# Side-chain swaps in a minibinder against a Brevundimonas BLUF domain-containing protein

Target, a BLUF domain-containing protein from Brevundimonas (possibly one domain of it): MLYRLIFVSDAVGPTGTTTLSIAQILGVSERNNRRDDLCSAVLFHGGKILQAVEGARADIDRLMRRLSTDPRHCSLRILSDDPIDSRRIKSPMALCAVPAREVSRRLGQRDLTQLSAEEARTLLGACPQSWRVAA

Starting design, a 90-residue minibinder: DDAEEARELLKLIRDIVDEIRKRGGFNEDEFAGLKFLIRAVIGLLTDPDLIEELKEALAILKKAVPKSKPSYRSVLDEFEEEVEEAAARQ

Modelled complex:
């Protein structure tokens, strides 16, 4: 049975440099997801990472154990963890390059951790009618 | 839309590259992430100004390649060729 996990975390590096930490997180995550048969979509905004991950229960659970001990993923907050009929994300890592202005419009004064699961799915393009995955 | 996505990706790439310039190097995991971002933006390049920005970022990265990792330069050379091919299609 396949699941979709949606979560938010802080992008924090060893030096406190958030953009370089983003590169490191992307590289590690893309490699690990390819190895573990996980597909994911990510969006970076305001120093935070919004991520949807799709795969089998055991593979998602293994990912969560890894992330809980990874200092680069601080303040991890799960927004949803639901069964799905089929994958919507087709690659180990899909970057959602939504313009920052549009992300801010949807957030208002909130940050990514304050999104509902439905809002996060829409922002990542997980909605069945309008699913979009950046290359 | 592709142009807007390319601008956002390139802004992220440039910010990362600027931090690498200040630090004076980058490691394997950081390079893997950069490779992912660069490949993503190359597929969206239609604006000559963005193409030039990516070329500049690649040049900076080549100067920051760790001496212990000369293979990174070969990968960056391949990216430069891909960018030139994208530019020729414009």
């Amino acid at each position: 049975m396949l699941y979709r996990l949606i979560f938010v975390s802080d992008a924090v590096g060893p030096t406190g440099t958030t953009t370089l930490s983003i590169a490191q997180i992307l590289g590690v995550s893309e490699r690990n997801n390819r190895r573990d048969d996980l597909c994911s979509a990510v969006l970076f905004h305001g120093g935070k990472i919004l991520q949807a991950v799709e795969g089998a229960r055991a593979d998602i659970d293994r990912l969560m154990r890894r992330l809980s001990t990874d200092p680069r993923h601080c303040s991890l907050r799960i927004l949803s963890d639901d069964p799905i009929d089929s994958r919507r994300i087709k690659s180990p890592m899909a970057l959602c390059a939504v313009p920052a202005r549009e992300v801010s419009r949807r957030l208002g004064q909130r940050d990514l951790t304050q999104l509902s699961a439905e809002e996060a799915r829409t922002l990542l393009g997980a909605c069945p009618q309008s699913w979009r995955v950046a290359a | 839309d592709d142009a807007e996505e390319a601008r956002e990706l390139l802004k992220l790439i440039r910010d990362i590259v600027d931090e690498i310039r200040k630090r004076g190097g980058f490691n394997e995991d950081e390079f893997a992430g950069l490779k992912f971002l660069i490949r993503a933006v190359i597929g969206l390049l239609t604006d000559p100004d963005l193409i030039e920005e990516l070329k500049e970022a690649l040049a900076i990265l080549k100067k920051a390649v760790p001496k212990s990792k000369p293979s990174y330069r070969s990968v960056l050379d391949e990216f430069e060729e891909e960018v030139e091919e994208a530019a020729a299609r414009q």

The site combines a helical stretch of the target, from T19 to R31, with a largely nonpolar loop that includes M93, L95, A97 and P99. In the starting design, binder helix 1 lays E4, E5, E8 and L9 against the loop, then reaches target T19, L20, I22 and A23 through L12, D15, I16, E19 and I20. On binder helix 2, D29 forms a salt bridge with target R31, A32 rests on target G27, and F36 and L37 both meet target L26.

All structures and outcomes here are computed from models of the interface, and none is measured. Each mutant is built on and compared with the reference, the best design so far, which is initially the starting design. Swaps always refer to binder residues.

## D15->K + L37->W

This mutant is predicted to bind much more weakly. Binder K15 touches target T19 as the aspartate does, but reverses the charge. On helix 2, W37 extends the leucine's contact with target L26 to I22, A23 and L95, while binder L12 loses target I22. The large indole may crowd the space between the binder helices, although the charge reversal could also contribute.

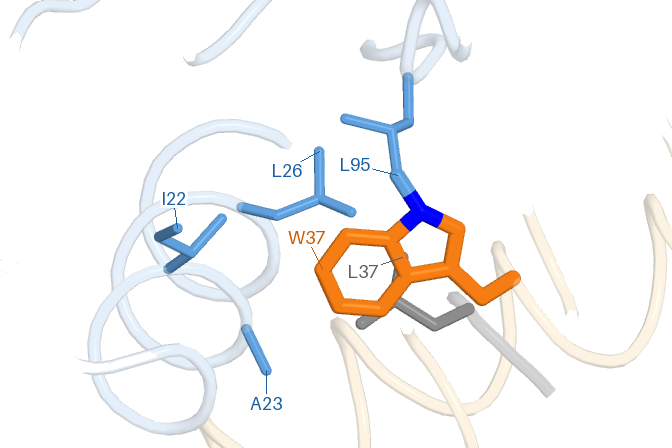
L37->W beside target I22, A23, L26 and L95, with the old side chain in gray, the new one in orange and target residues in blue. Throughout, dashed lines are the polar contacts of just the one model drawn; the text follows the consensus of the predictions, so the two can differ.

## D29->N + G33->T

The predicted effect of these helix 2 swaps is strongly negative. In the reference, binder D29 lies against target V28 and pairs with R31, while binder G33 grazes target A23, L26 and G27. The mutant cannot be placed reliably, so its contacts are unknown. Asparagine lacks the charge for the salt bridge, and threonine adds a branched side chain where there may be little room; either could explain the loss.

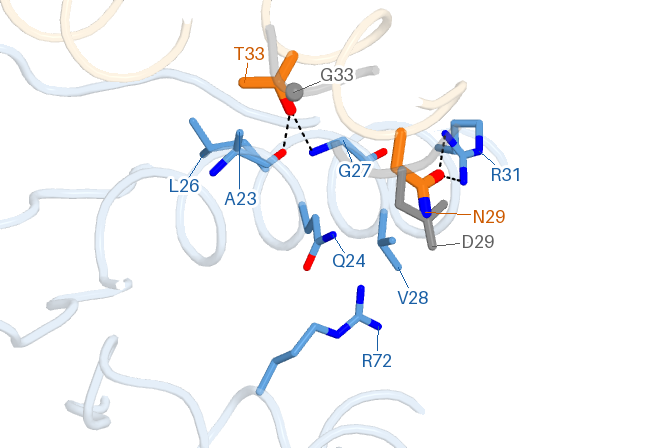
D29->N + G33->T with target A23, L26, G27, V28 and R31.

## L9->V + A40->E

With these swaps the design is predicted to bind more tightly. The shorter binder V9 only brushes target L95 and A97, which the leucine packs against, and binder position 40 has no stable target contact before or after. Elsewhere, binder E19 gains packing on target T19, while binder D15 and I20 loosen from target T19 and L20, respectively. These contacts do not explain the gain. The mutant becomes the reference, and both swaps carry forward.

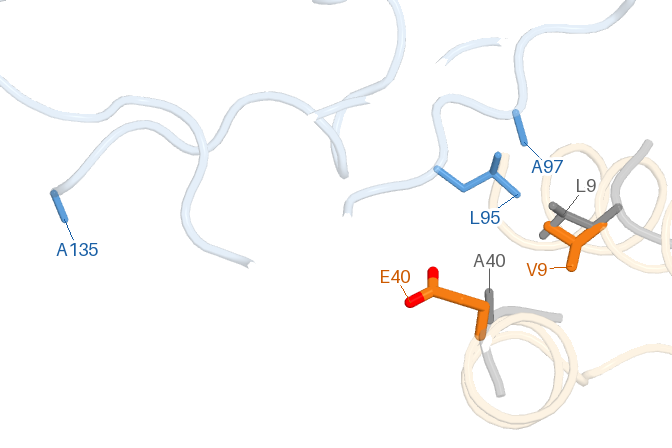
L9->V + A40->E with target L95, A97 and A135.

## E4->F + E30->D

Weaker binding is predicted for this pair. Near the start of helix 1, binder F4 keeps the contact with target P99 but gives up the salt bridge that E4 makes to target R101 in the new reference. On helix 2, binder D30 hydrogen-bonds to target Q24, where the longer glutamate packs against it. Binder R23 also gains target L20. The lost charge pair is a plausible cost, but neither swap is isolated.

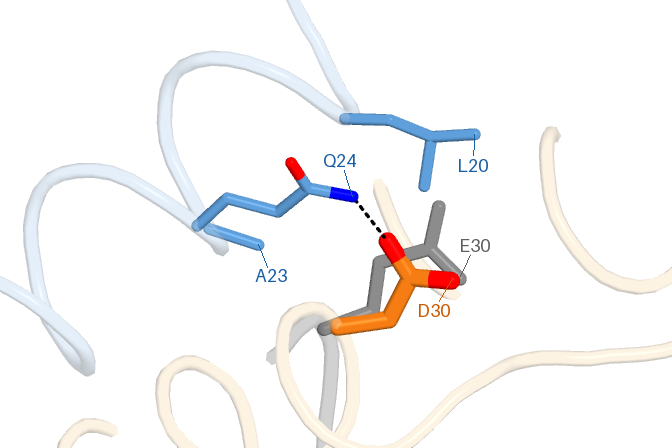
E30->D near target L20, A23 and Q24.

## A32->H + F36->W

Enlarging these helix 2 residues has a negative predicted effect. Binder H32 retains the alanine's contact with target G27, reaches target R31 and hydrogen-bonds to target E30. Binder W36 keeps target M93 and L95 and adds E30 and A94, but leaves target L26, which the phenylalanine covers. Binder I20 and R23 both gain target L20. The broader footprint may be a poor exchange for a close nonpolar fit at target L26.

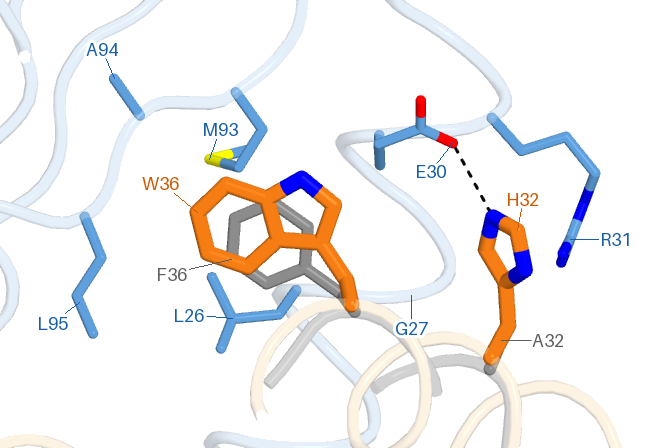
A32->H + F36->W among target L26, G27, E30, R31, M93, A94 and L95.

## D15->L + E30->D

This mutant is predicted to bind more weakly. Binder position 15 only skims target T19 as either residue, so the leucine finds little to bury itself against. Binder D30 again hydrogen-bonds to target Q24, and binder R23 gains target L20. However, binder D29 loses both target V28 and its salt bridge to R31, and binder E19 loses its packing on target T19. These indirect losses may account for the result.

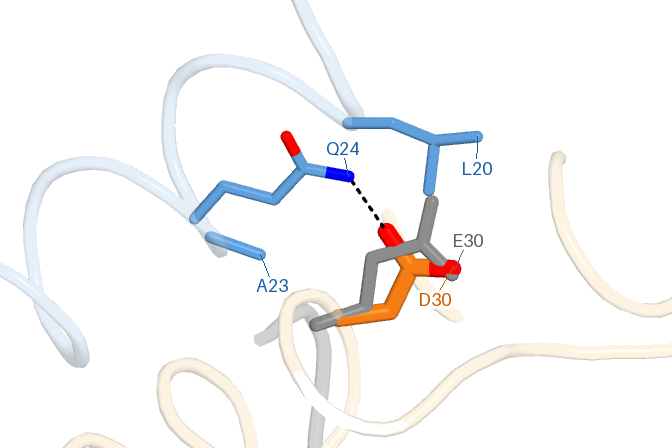
E30->D with target L20, A23 and Q24.

## L12->E + E19->I

A large negative effect is predicted for these helix 1 swaps. Binder I19 packs against target T19 and L20 just as the glutamate does, whereas binder E12 retains only a trace of the leucine's contact with target I22. A carboxylate is costly to strip of water beside a nonpolar surface, which makes position 12 a likely cause. Removing the charge at position 19 may also matter.

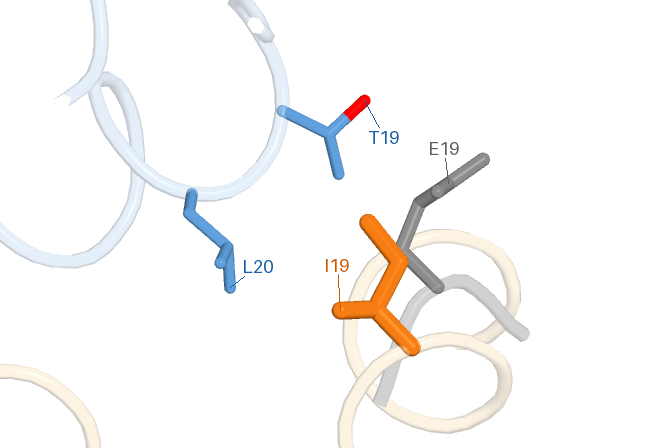
E19->I against target T19 and L20.

## E30->D + G33->M

Predicted binding is much weaker here, and the model gives no dependable placement for the mutant. In the reference, binder E30 lies on target Q24, and binder G33 sits just at the edge of contact with target A23, L26 and G27. Both threonine and methionine at position 33 accompany a large loss, which suggests that glycine lets helix 2 approach the target helix closely. Each comes with a second swap, so this remains an inference.

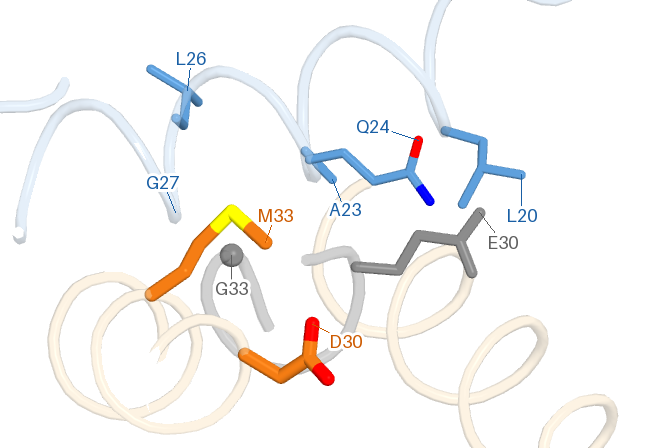
E30->D + G33->M with target L20, A23, Q24, L26 and G27.

## E5->A + E30->D

The predicted effect of this pair is negative. Binder E5 lightly touches target A97, C127 and Q129, and the alanine keeps only faint contact with A97 and Q129. Binder D30 once more trades packing on target Q24 for a hydrogen bond, and binder R23 gains target L20. These modest changes do not identify a cause.

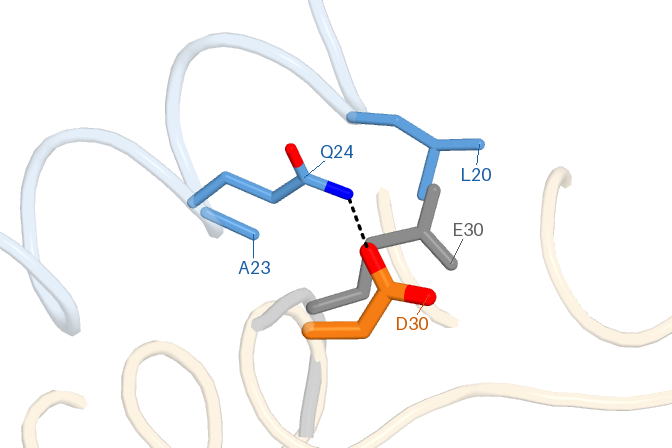
E30->D alongside target L20, A23 and Q24.

## E30->D + F36->L

This combination is expected to bind more weakly than the reference. Binder L36 still reaches target L26 and M93 and adds target E30, but loses target L95. Leucine may be too small to span the target's helix and loop as the phenyl ring does. Binder D30, with its hydrogen bond to target Q24, could share the cost.

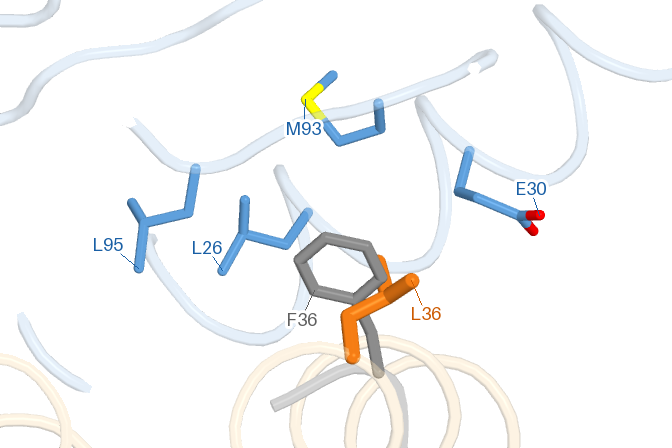
F36->L among target L26, E30, M93 and L95.

## D15->N + N27->G

Together these swaps weaken predicted binding. Binder N15 stays in marginal contact with target T19, and binder R23 gains target L20. In the loop before helix 2, binder G27 loses the asparagine's light touch on target Q24. The contacts explain little, though glycine might make the loop more flexible and helix 2 less well positioned.

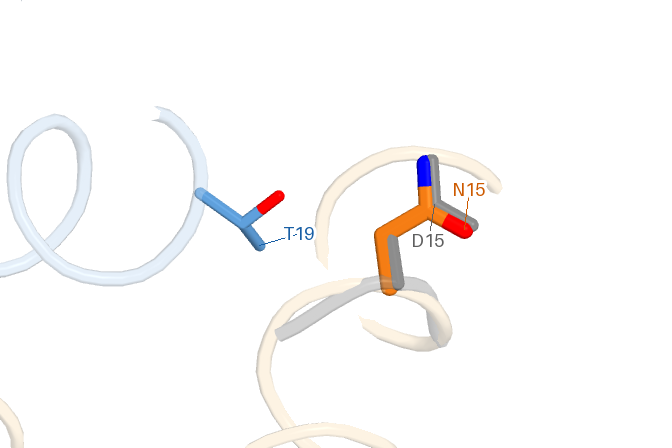
D15->N next to target T19.

## V9->Y + A32->D

Predicted binding is essentially unchanged. Where the valine hardly reaches the target loop, binder Y9 packs against target L95 and A97 and hydrogen-bonds to the L95 backbone. Binder D32 keeps target G27 and adds a salt bridge with target R31. The new polar bonds may only repay the cost of displacing water, or the swaps may offset each other. Neither carries forward.

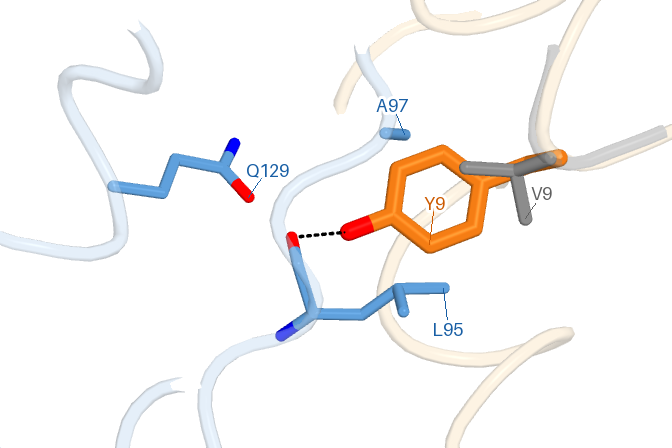
V9->Y near target L95, A97 and Q129.

## I20->F + E30->Q

The predicted effect is neutral, and the reference stays. Binder F20 makes fuller contact with target L20 than the isoleucine does, and binder Q30 keeps target Q24 while adding L20. Binder D15 and R23 gain packing on target T19 and L20, but binder E19 and A32 lose theirs on target T19 and G27. Gains and losses may balance, and a negative charge at binder position 30 appears dispensable in this setting.

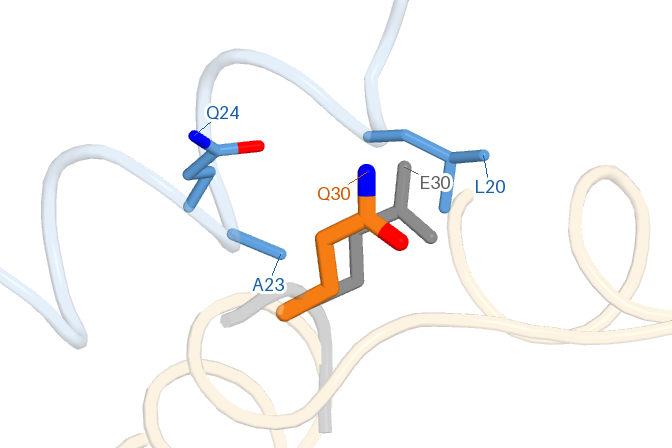
E30->Q with target L20, A23 and Q24.

## E30->D + F36->Y

This mutant is predicted to bind more weakly. Binder Y36 preserves the ring's contacts with target L26, M93 and L95, adds target E30, and hydrogen-bonds to the backbone of target M93 and L95. Binder D30 bonds to target Q24, binder R23 gains target L20, and binder E19 loses target T19. Burying a hydroxyl may cost more than its bonds return. However, every mutant containing E30->D fares worse than its reference, so the tyrosine need not be responsible.

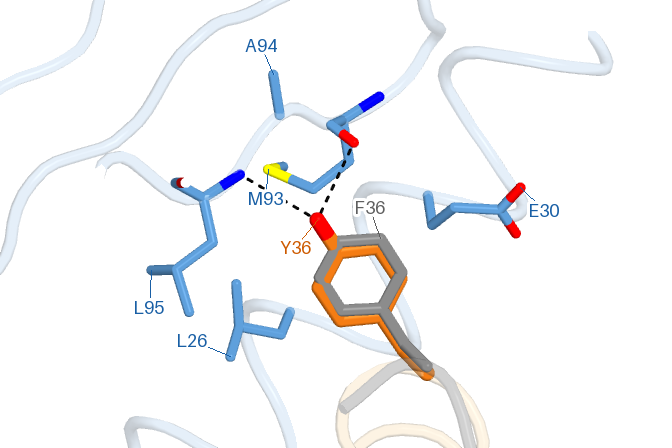
F36->Y among target L26, E30, M93, A94 and L95.

## E4->N + E8->Q

Replacing these helix 1 acids with amides leaves predicted binding about the same. Binder Q8 lies on target A97 and P99 as the glutamate does, while binder N4 loses both target P99 and the salt bridge to R101. That bridge therefore seems dispensable here, which weakens it as an explanation for the E4->F + E30->D result. The reference is retained.

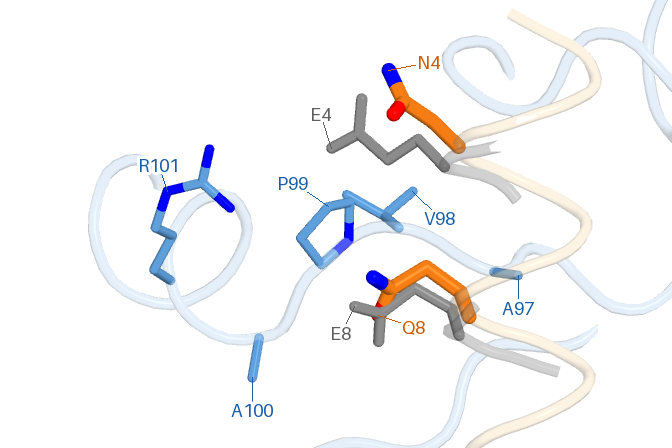
E4->N + E8->Q along target A97, V98, P99, A100 and R101.

## I16->L + D29->W

The design is predicted to bind far more weakly with these swaps. Binder L16 keeps target T19 and A23, and both it and binder I20 gain target L20. Binder W29 still packs against target Q24 and V28, but the aspartate's salt bridges to target R31 and R72 are gone. Since position 16 loses no contacts, the likelier cause is the removal of a charge partner for these arginines.

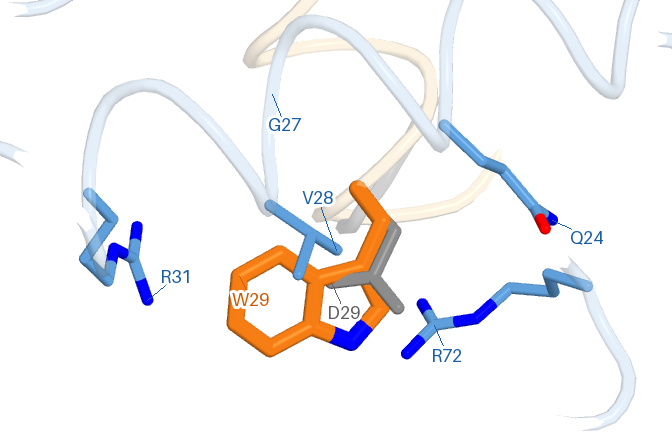
D29->W with target Q24, G27, V28, R31 and R72.

## E8->I + L12->M

The predicted effect of these helix 1 swaps is positive. Binder I8 keeps target A97 and P99 and adds V98, placing a nonpolar side chain on a nonpolar stretch of loop. Binder M12 packs against target L95, whereas the leucine rests on target I22. Better hydrophobic coverage of the loop is a reasonable explanation, although the credit cannot be divided. Both swaps carry forward into the new reference.

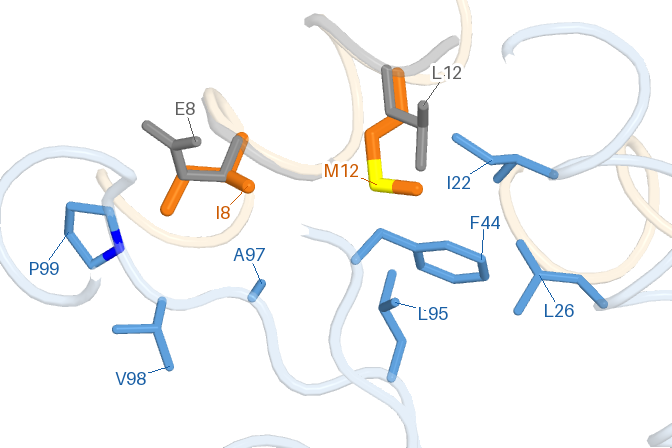
E8->I + L12->M with target I22, L26, F44, L95, A97, V98 and P99.

## E5->A + T46->S

Weaker binding is predicted for this mutant. Binder E5 packs against target Q129 in the current reference, whereas the alanine only grazes target A97. Binder position 46 lies in a loop and has no lasting target contact as either residue. Losing target Q129 is the more direct explanation, but an effect of S46 on the binder's own structure is not excluded.

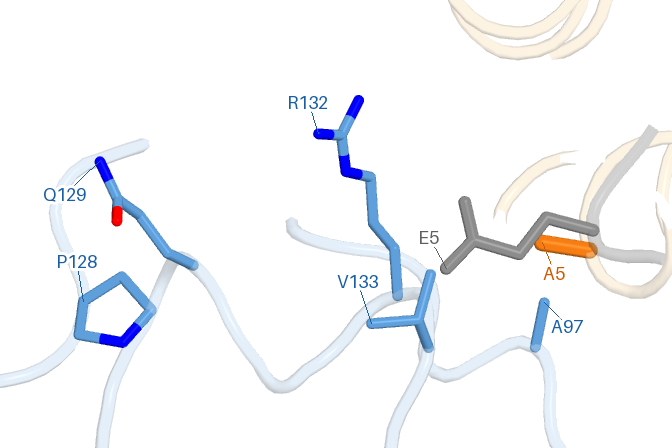
E5->A near target A97, P128, Q129, R132 and V133.

## The final design and what the target favors

The best design overall carries E8->I + L9->V + L12->M + A40->E. It is predicted to bind more tightly than the starting design, and its interface is modelled with confidence.

Final sequence: DDAEEARIVLKMIRDIVDEIRKRGGFNEDEFAGLKFLIREVIGLLTDPDLIEELKEALAILKKAVPKSKPSYRSVLDEFEEEVEEAAARQ

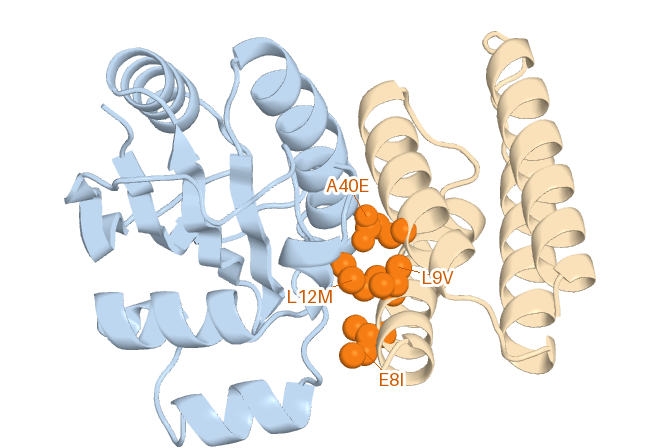
The whole final complex, with the target in pale blue, the binder in pale orange and the side chains that differ from the start as orange spheres.

Because the swaps come in pairs, preferences at single positions are inferences. On binder helix 1, the predictions favor nonpolar side chains facing the target loop, with I8 on target A97, V98 and P99, and M12 on target L95. Binder I16 and E19 cover target T19, L20 and A23, and binder E5 appears worth keeping near target Q129. Binder positions 4, 9 and 20 seem more tolerant.

On binder helix 2, the predictions favor an acid at position 29 to pair with target R31 and R72, and glycine at position 33, where the helices approach each other. Phenylalanine at binder position 36 spans target L26, M93 and L95, with leucine at position 37 also resting on target L26. At binder position 30, glutamate or glutamine packs against target Q24, while the shorter aspartate appears only in mutants with weaker predicted binding.

The predictions disfavor a negative charge at binder position 12, loss of the acid at 29, added bulk at 33, and tryptophan at 36 or 37. Extra contacts and hydrogen bonds alone are a poor guide, since several mutants gain them without any predicted benefit. What the models favor is a close nonpolar fit across the target's helix and loop, with a negative charge kept beside target R31 and R72.